The target is the sporulation protein YyaC, or possibly a single domain of it. The site is a surface of helices and loops that mixes hydrophobic and charged side chains. All the structures and binding effects here are computed, not measured.

Target sequence: MDILKISYNNLNAISKISEVLRDIVNEDTLIVCIGSDRVLADSLAPMIGSILEKSTIRNKIFGVLGDSIHALNLEQKIQAIKNNYPNSNIIAIDACISKISDKGTIIISNKPVKPGLGVDKKLLEVGDYSIVGIIGRNKYDIYDTSDPELILDLADVISKSLISILLEKEERMIV

Starting design, a 70-residue minibinder: MDEEDEDILKFFMALLEYVSEEYSEEDDDDDDGEKKKEKKKRKAELAALLLDLFEAFMARREKKKKKKKQ

Computed backbone of the complex, before any changes:
Amino acid sequence: MDILKISYNNLNAISKISEVLRDIVNEDTLIVCIGSDRVLADSLAPMIGSILEKSTIRNKIFGVLGDSIHALNLEQKIQAIKNNYPNSNIIAIDACISKISDKGTIIISNKPVKPGLGVDKKLLEVGDYSIVGIIGRNKYDIYDTSDPELILDLADVISKSLISILLEKEERMIV
Amino acid sequence: MDEEDEDILKFFMALLEYVSEEYSEEDDDDDDGEKKKEKKKRKAELAALLLDLFEAFMARREKKKKKKKQ
Repeated sequence: MDILKISYNNLNAISKISEVLRDIVNEDTLIVCIGSDRVLADSLAPMIGSILEKSTIRNKIFGVLGDSIHALNLEQKIQAIKNNYPNSNIIAIDACISKISDKGTIIISNKPVKPGLGVDKKLLEVGDYSIVGIIGRNKYDIYDTSDPELILDLADVISKSLISILLEKEERMIV
Repeated sequence: MDEEDEDILKFFMALLEYVSEEYSEEDDDDDDGEKKKEKKKRKAELAALLLDLFEAFMARREKKKKKKKQ
């Protein structure tokens, strides 16, 4: 079920995303960013991961530029994460195409992402919750990589929203 | 240089080149100077973000090299 759909352009995007995330994430939440850092359109999630890793939040972050989680290593990386953190809440971050939602839409839901393609009999699902950035309408938009500003803007909004709420929660624990 | 490192560097160079383009001086001046200021501010914010990402990537690469020497 989609909890929030909002455009990155919305003047209140960060505050609305942070309000929704307040009930979803905490200091023990694992942030799993799924995407290849070799294709601009698929690099949204690892960009977010790198921004979060550079910030002062204490959450565990998986999938960053230079150490991304993608189709070739997905099963291995996800299995290792679940083995090491079997009871942790996971929020998955991914980029997606959509015929229904406009590009630039950020979707938060209580559904996992399904990044494995062509495996109808066995679907690898990642996350208890998800944040998805819509980057285009079809596969050709992904290969064209025609809008680097969109990718960077999406990454900026999503990362700022996560950092804002997670740092707020950390400050309350310290006091 | 590793083939993986080379691909990542090409990716960063392409993004840096994009955000480093001079702001186009348009003779077709928009009457809305506020939109122009907003775009310039936004481009500067994106450039700062991209430099932070590049710095984080380089730090990770340096840590990997130091561990190999041990």

The site's helical part includes L40, M47, I51, E53, K54 and a stretch from P148 to D156. Its loops supply D37, R38 and V64 through S68. Each mutant is built on the running best, initially the starting design, which the modelling cannot place on the target with confidence.

Problem: Binder L49, in helix 3, has no reliable contacts. Is the design predicted to be a worse binder after L49F?

Solution: Yes, predicted binding is worse. Placement stays uncertain, so contacts cannot say why.

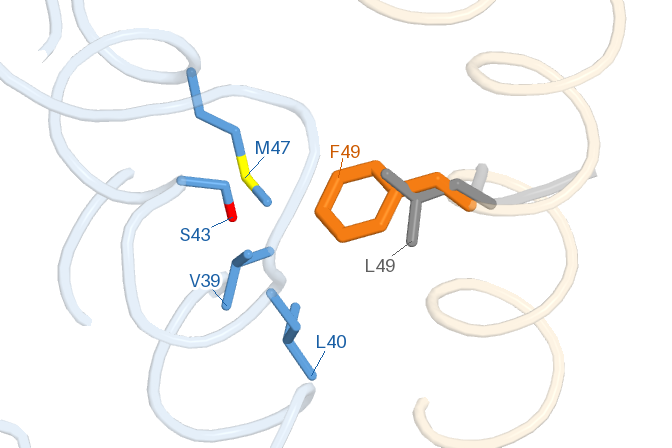
L49F near target L40, S43 and M47, with the old binder overlaid on the new pose (old side chain gray, new orange, target residues blue). Throughout, dashed lines are the polar contacts of just the one model drawn; only those that persist from model to model count as bonds in the text.

Problem: Binder Y18, in helix 1, also has no established partner. Should I prioritize Y18E?

Solution: No particular reason; predicted binding is about unchanged, and the binder remains unsettled.

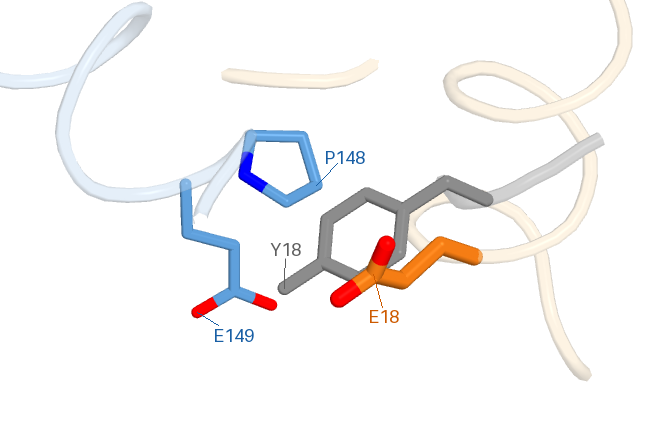
Y18E near target P148 and E149.

Problem: If the running best acquires L49H, putting a polar ring at that unplaced leucine, which way would binding move?

Solution: Downward, the prediction says, again with no dependable pose to explain it.

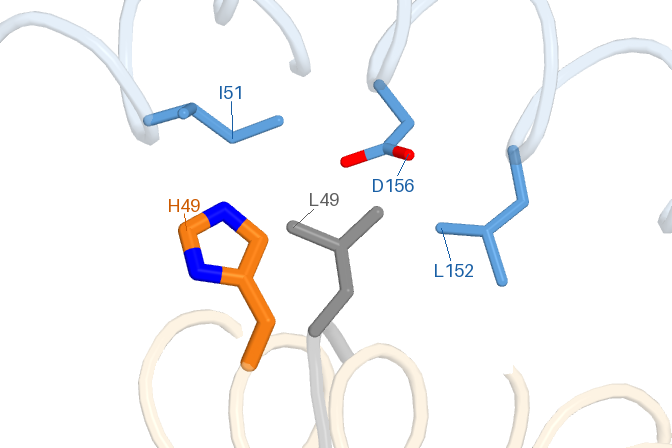
L49H near target I51, L152 and D156.

Problem: Binder V19 in helix 1, and L49 and R60 in helix 3, have no defined contacts. Is V19I/L49F/R60H predicted to bind more strongly?

Solution: Yes, far more strongly, and it becomes the running best, now with a credible pose. F49 rests against target I51, L152, A155 and D156. H60 hydrogen-bonds to target E53 and D67 and lies against V64, while I19 makes no consistent target contact. Histidine can both pack and donate hydrogen bonds, which may suit that acidic spot, but no single change can take the credit. L49F alone was unfavorable, so context matters.

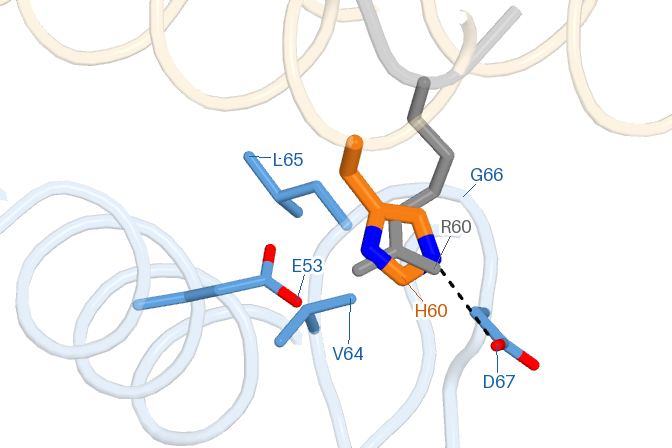
R60H among target E53, V64 and D67.

Problem: Binder Y23, in a loop, hydrogen-bonds to target E149. In helix 3, L53 touches target M47 and I51, and A56 touches S50 and K54. Does Y23L/L53D/A56T make a worse binder?

Solution: Yes, a far worse one by prediction, with no reliable pose. Putting aspartate against hydrophobic side chains is a plausible cause, though the lost hydroxyl or bulkier threonine could contribute.

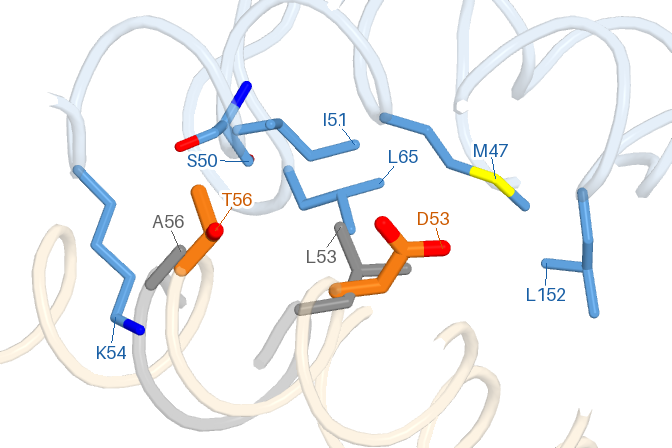
L53D and A56T overlaid on the earlier pose, near target M47, S50, I51 and K54.

Problem: In helix 3, binder L50 meets target L152, L53 meets M47 and I51, and F57 meets L65 and G66. Should I prioritize L50A/L53P/F57L?

Solution: No, deprioritize it; predicted binding falls steeply and the pose becomes uncertain. The changes shrink the hydrophobic face, and proline probably disrupts the helix carrying it.

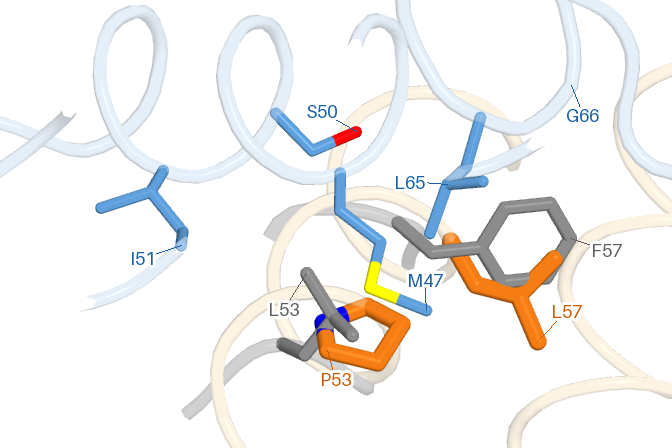
L53P and F57L overlaid on the earlier pose, near target M47, I51, L65 and G66.

Problem: Binder Y18 lies against target P148 and E149. In helix 3, R42 forms salt bridges with target E149 and D153, and E55 with K54. Where would Y18I/R42F/E55A move binding?

Solution: Sharply downward in the model, with no clear placement left. Phenylalanine and alanine cannot form those bridges, which may explain the drop, although losing the tyrosine could matter too.

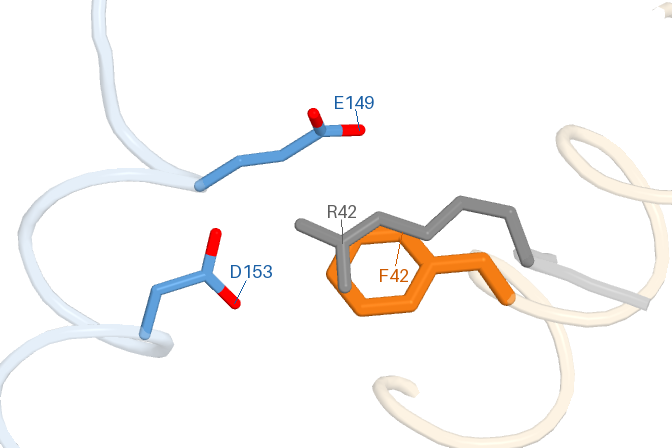
R42F beside target E149 and D153.

Problem: In helix 1, binder E4 sits near the like-charged target D37, and L15 touches target L40. Binder E55 pairs with target K54. Is E4D/L15K/E55D predicted to bind more strongly?

Solution: No, it appears far weaker and cannot be placed confidently. Both acids keep their charge, so lysine against hydrophobic L40 is the likeliest suspect, though it is not tested alone.

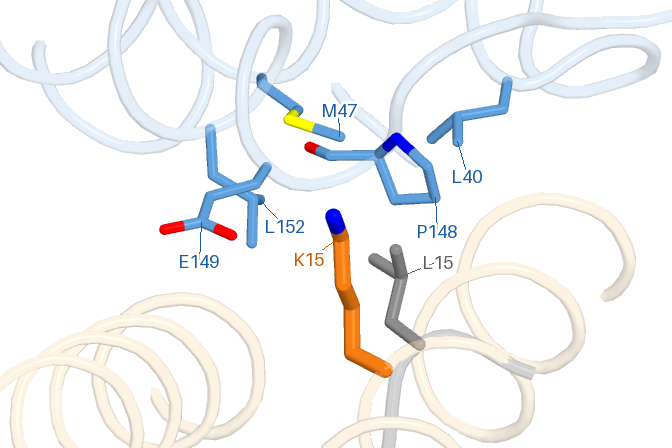
L15K overlaid on the earlier pose, near target L40, M47 and L152.

Problem: Binder F12, in helix 1, contacts target L65, while D52 and E55 in helix 3 both pair with target K54. Is the binder worse after F12V/D52L/E55Q?

Solution: Yes, predicted binding is much worse, and the pose is in doubt. Neutralizing the lysine's partners and removing an aromatic ring could each be costly.

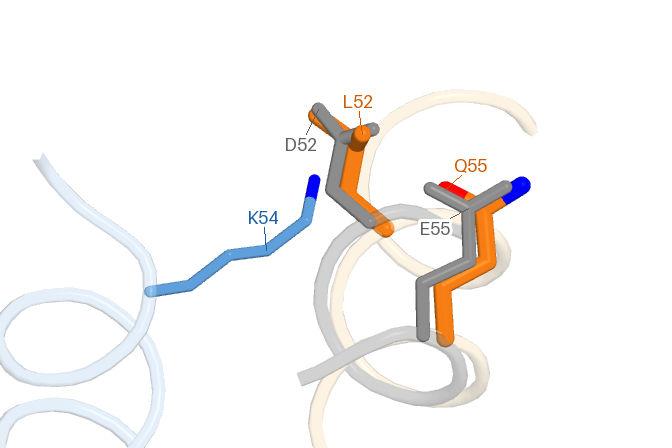
D52L and E55Q overlaid on the earlier pose, beside target K54.

Problem: Binder K63, in helix 3, only grazes target E53. Should I prioritize K63Y?

Solution: No; computed binding drops heavily and the pose turns unreliable. So light a contact hardly explains this, though positive charge near target E53 and D67 may help at a distance.

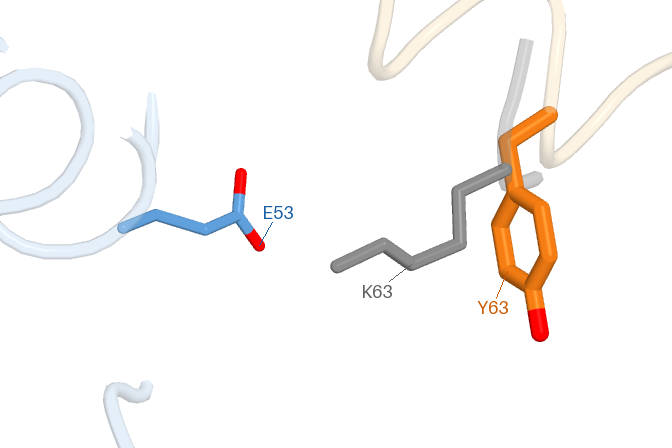
K63Y beside target E53.

Problem: Binder E4 is near target D37, I8 in helix 1 touches D37 and G66, and F49 covers I51, L152, A155 and D156. Which way would E4H/I8S/F49K move binding?

Solution: Far downward, according to the prediction, with no trustworthy pose. Hydrophobic side chains give way to polar ones in both contacting helices, but this mutant cannot separate the effects.

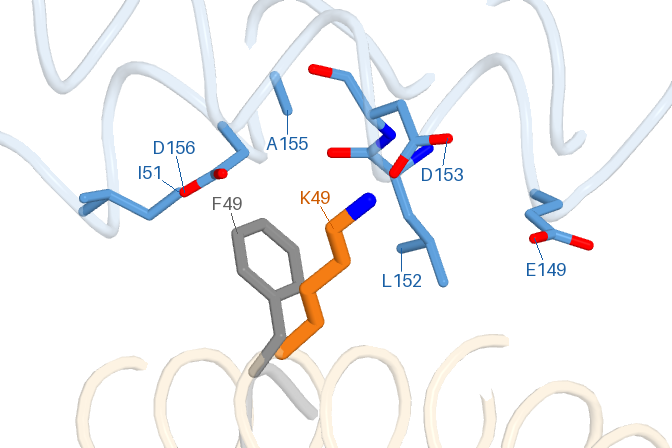
F49K overlaid on the earlier pose, near target I51, L152, D153 and D156.

Problem: Is F49Y, which adds a hydroxyl to the binder ring lying against target I51, L152, A155 and D156, predicted to bind more strongly?

Solution: No, it appears much weaker, and its placement is uncertain. Perhaps the rigid ring pushes its hydroxyl somewhere with no room or no partner.

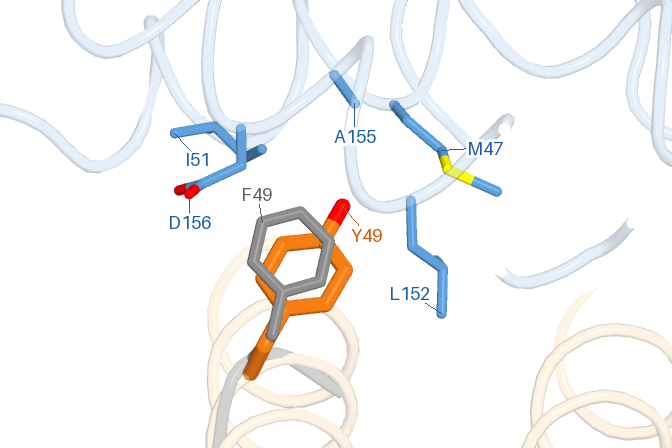
F49Y overlaid on the earlier pose, near target I51, L152, A155 and D156.

Problem: Does F49I, replacing the ring on that same patch with a branched side chain, make a worse binder?

Solution: No, predicted binding is about the same, and F49 stays. I49 keeps target L152 and D156 but loses I51 and A155. Binder L46 gains contact with target L152 and binder E55 packs against K54, while the R42 salt bridge to target E149 and the H60 hydrogen bond to target D67 disappear. An aromatic ring seems optional here.

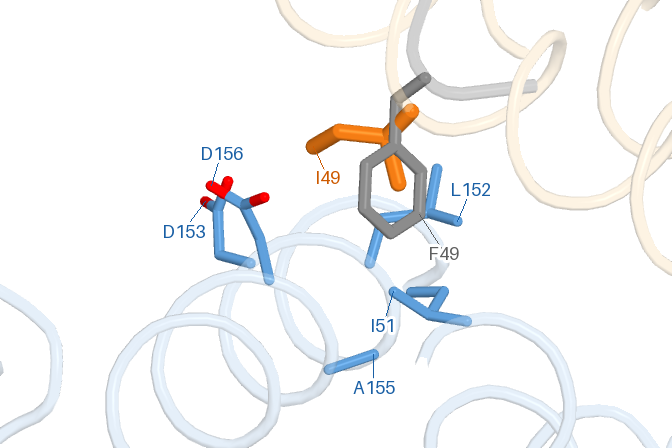
F49I near target I51, L152 and D156.

Problem: Binder F49 touches both hydrophobic L152 and acidic D156 on the target. Should I prioritize F49K alone?

Solution: No particular reason; predicted binding holds roughly level, so F49 remains. K49 lies along target L152 and D156 and forms salt bridges with D153 and D156, while binder R42 loses its bridge to E149. The new charge pairs may offset the lost packing. The drop with E4H/I8S/F49K therefore probably involves its helix 1 changes.

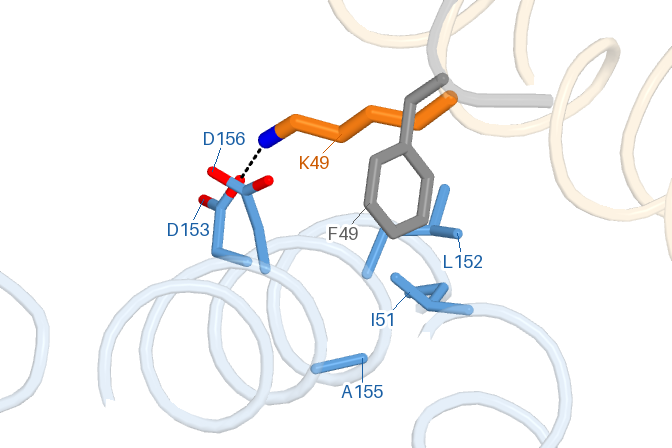
F49K near target L152, D153 and D156.

Problem: Binder E4 places its negative charge close to target D37. Where would E4P move binding?

Solution: Downward, the model says. P4 merely brushes target R38. Any relief from repulsion seems outweighed, perhaps because proline constrains the start of the helix and cannot donate hydrogen bonds.

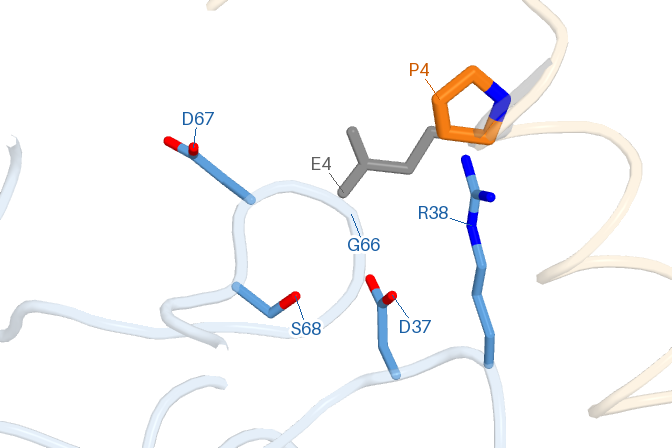
E4P near target D37, R38 and S68.

Problem: Binder I8 rests on target D37 and G66. Is I8V predicted to bind more strongly?

Solution: Yes, far more strongly, making it the running best. V8 touches target D37 and L65. Binder E4 now packs against D37 and hydrogen-bonds to the side chain and backbone of target S68. Binder F49 loses target A155, and binder D52 loses its bridge to K54. Trimming a methyl group probably lets helix 1 settle more snugly against the loops.

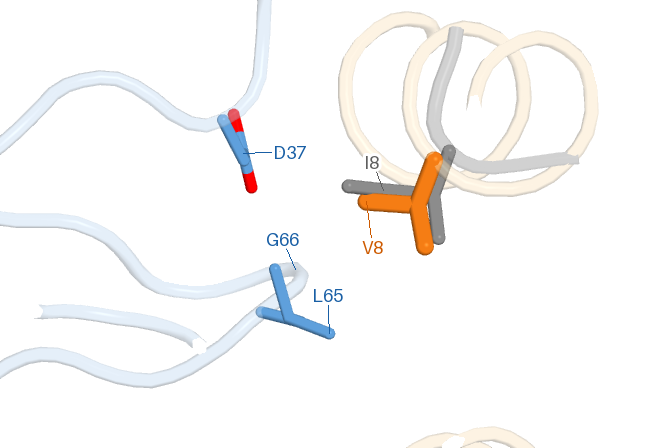
I8V near target D37, L65 and G66.

The best design overall carries I8V/V19I/L49F/R60H. It is predicted to bind far better than the start, with a confidently modelled interface.

Final sequence: MDEEDEDVLKFFMALLEYISEEYSEEDDDDDDGEKKKEKKKRKAELAAFLLDLFEAFMAHREKKKKKKKQ

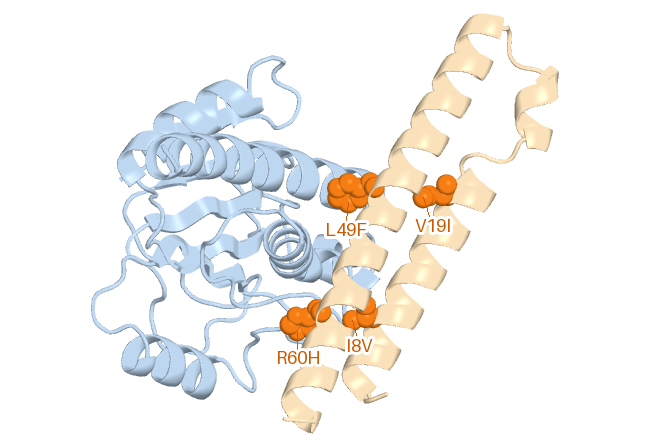
The final complex, with the target pale blue, the binder pale orange and the changed side chains as orange spheres.

The predictions favor a hydrophobic face spanning binder helices 1 and 3. F11, F12, L15, L50, L53 and F57 cover target L40, M47, I51, L65 and L152. Position 8 does better with valine than isoleucine, and position 49 accepts phenylalanine, isoleucine or lysine.

Around that face, the favored design offers polar partners. Binder Y18, Y23 and R42 meet target E149, with R42 also reaching D153. Binder E55 pairs with target K54, H60 and K63 meet target E53, and H60 and E4 engage the loop containing target D67 and S68.

The predictions argue against tyrosine at binder positions 49 or 63 and proline at 4. Less certainly, since these changes come only in groups, they discourage charges at 15 or 53, proline within helix 3, a smaller hydrophobic face, and stripping the charges from R42 or E55.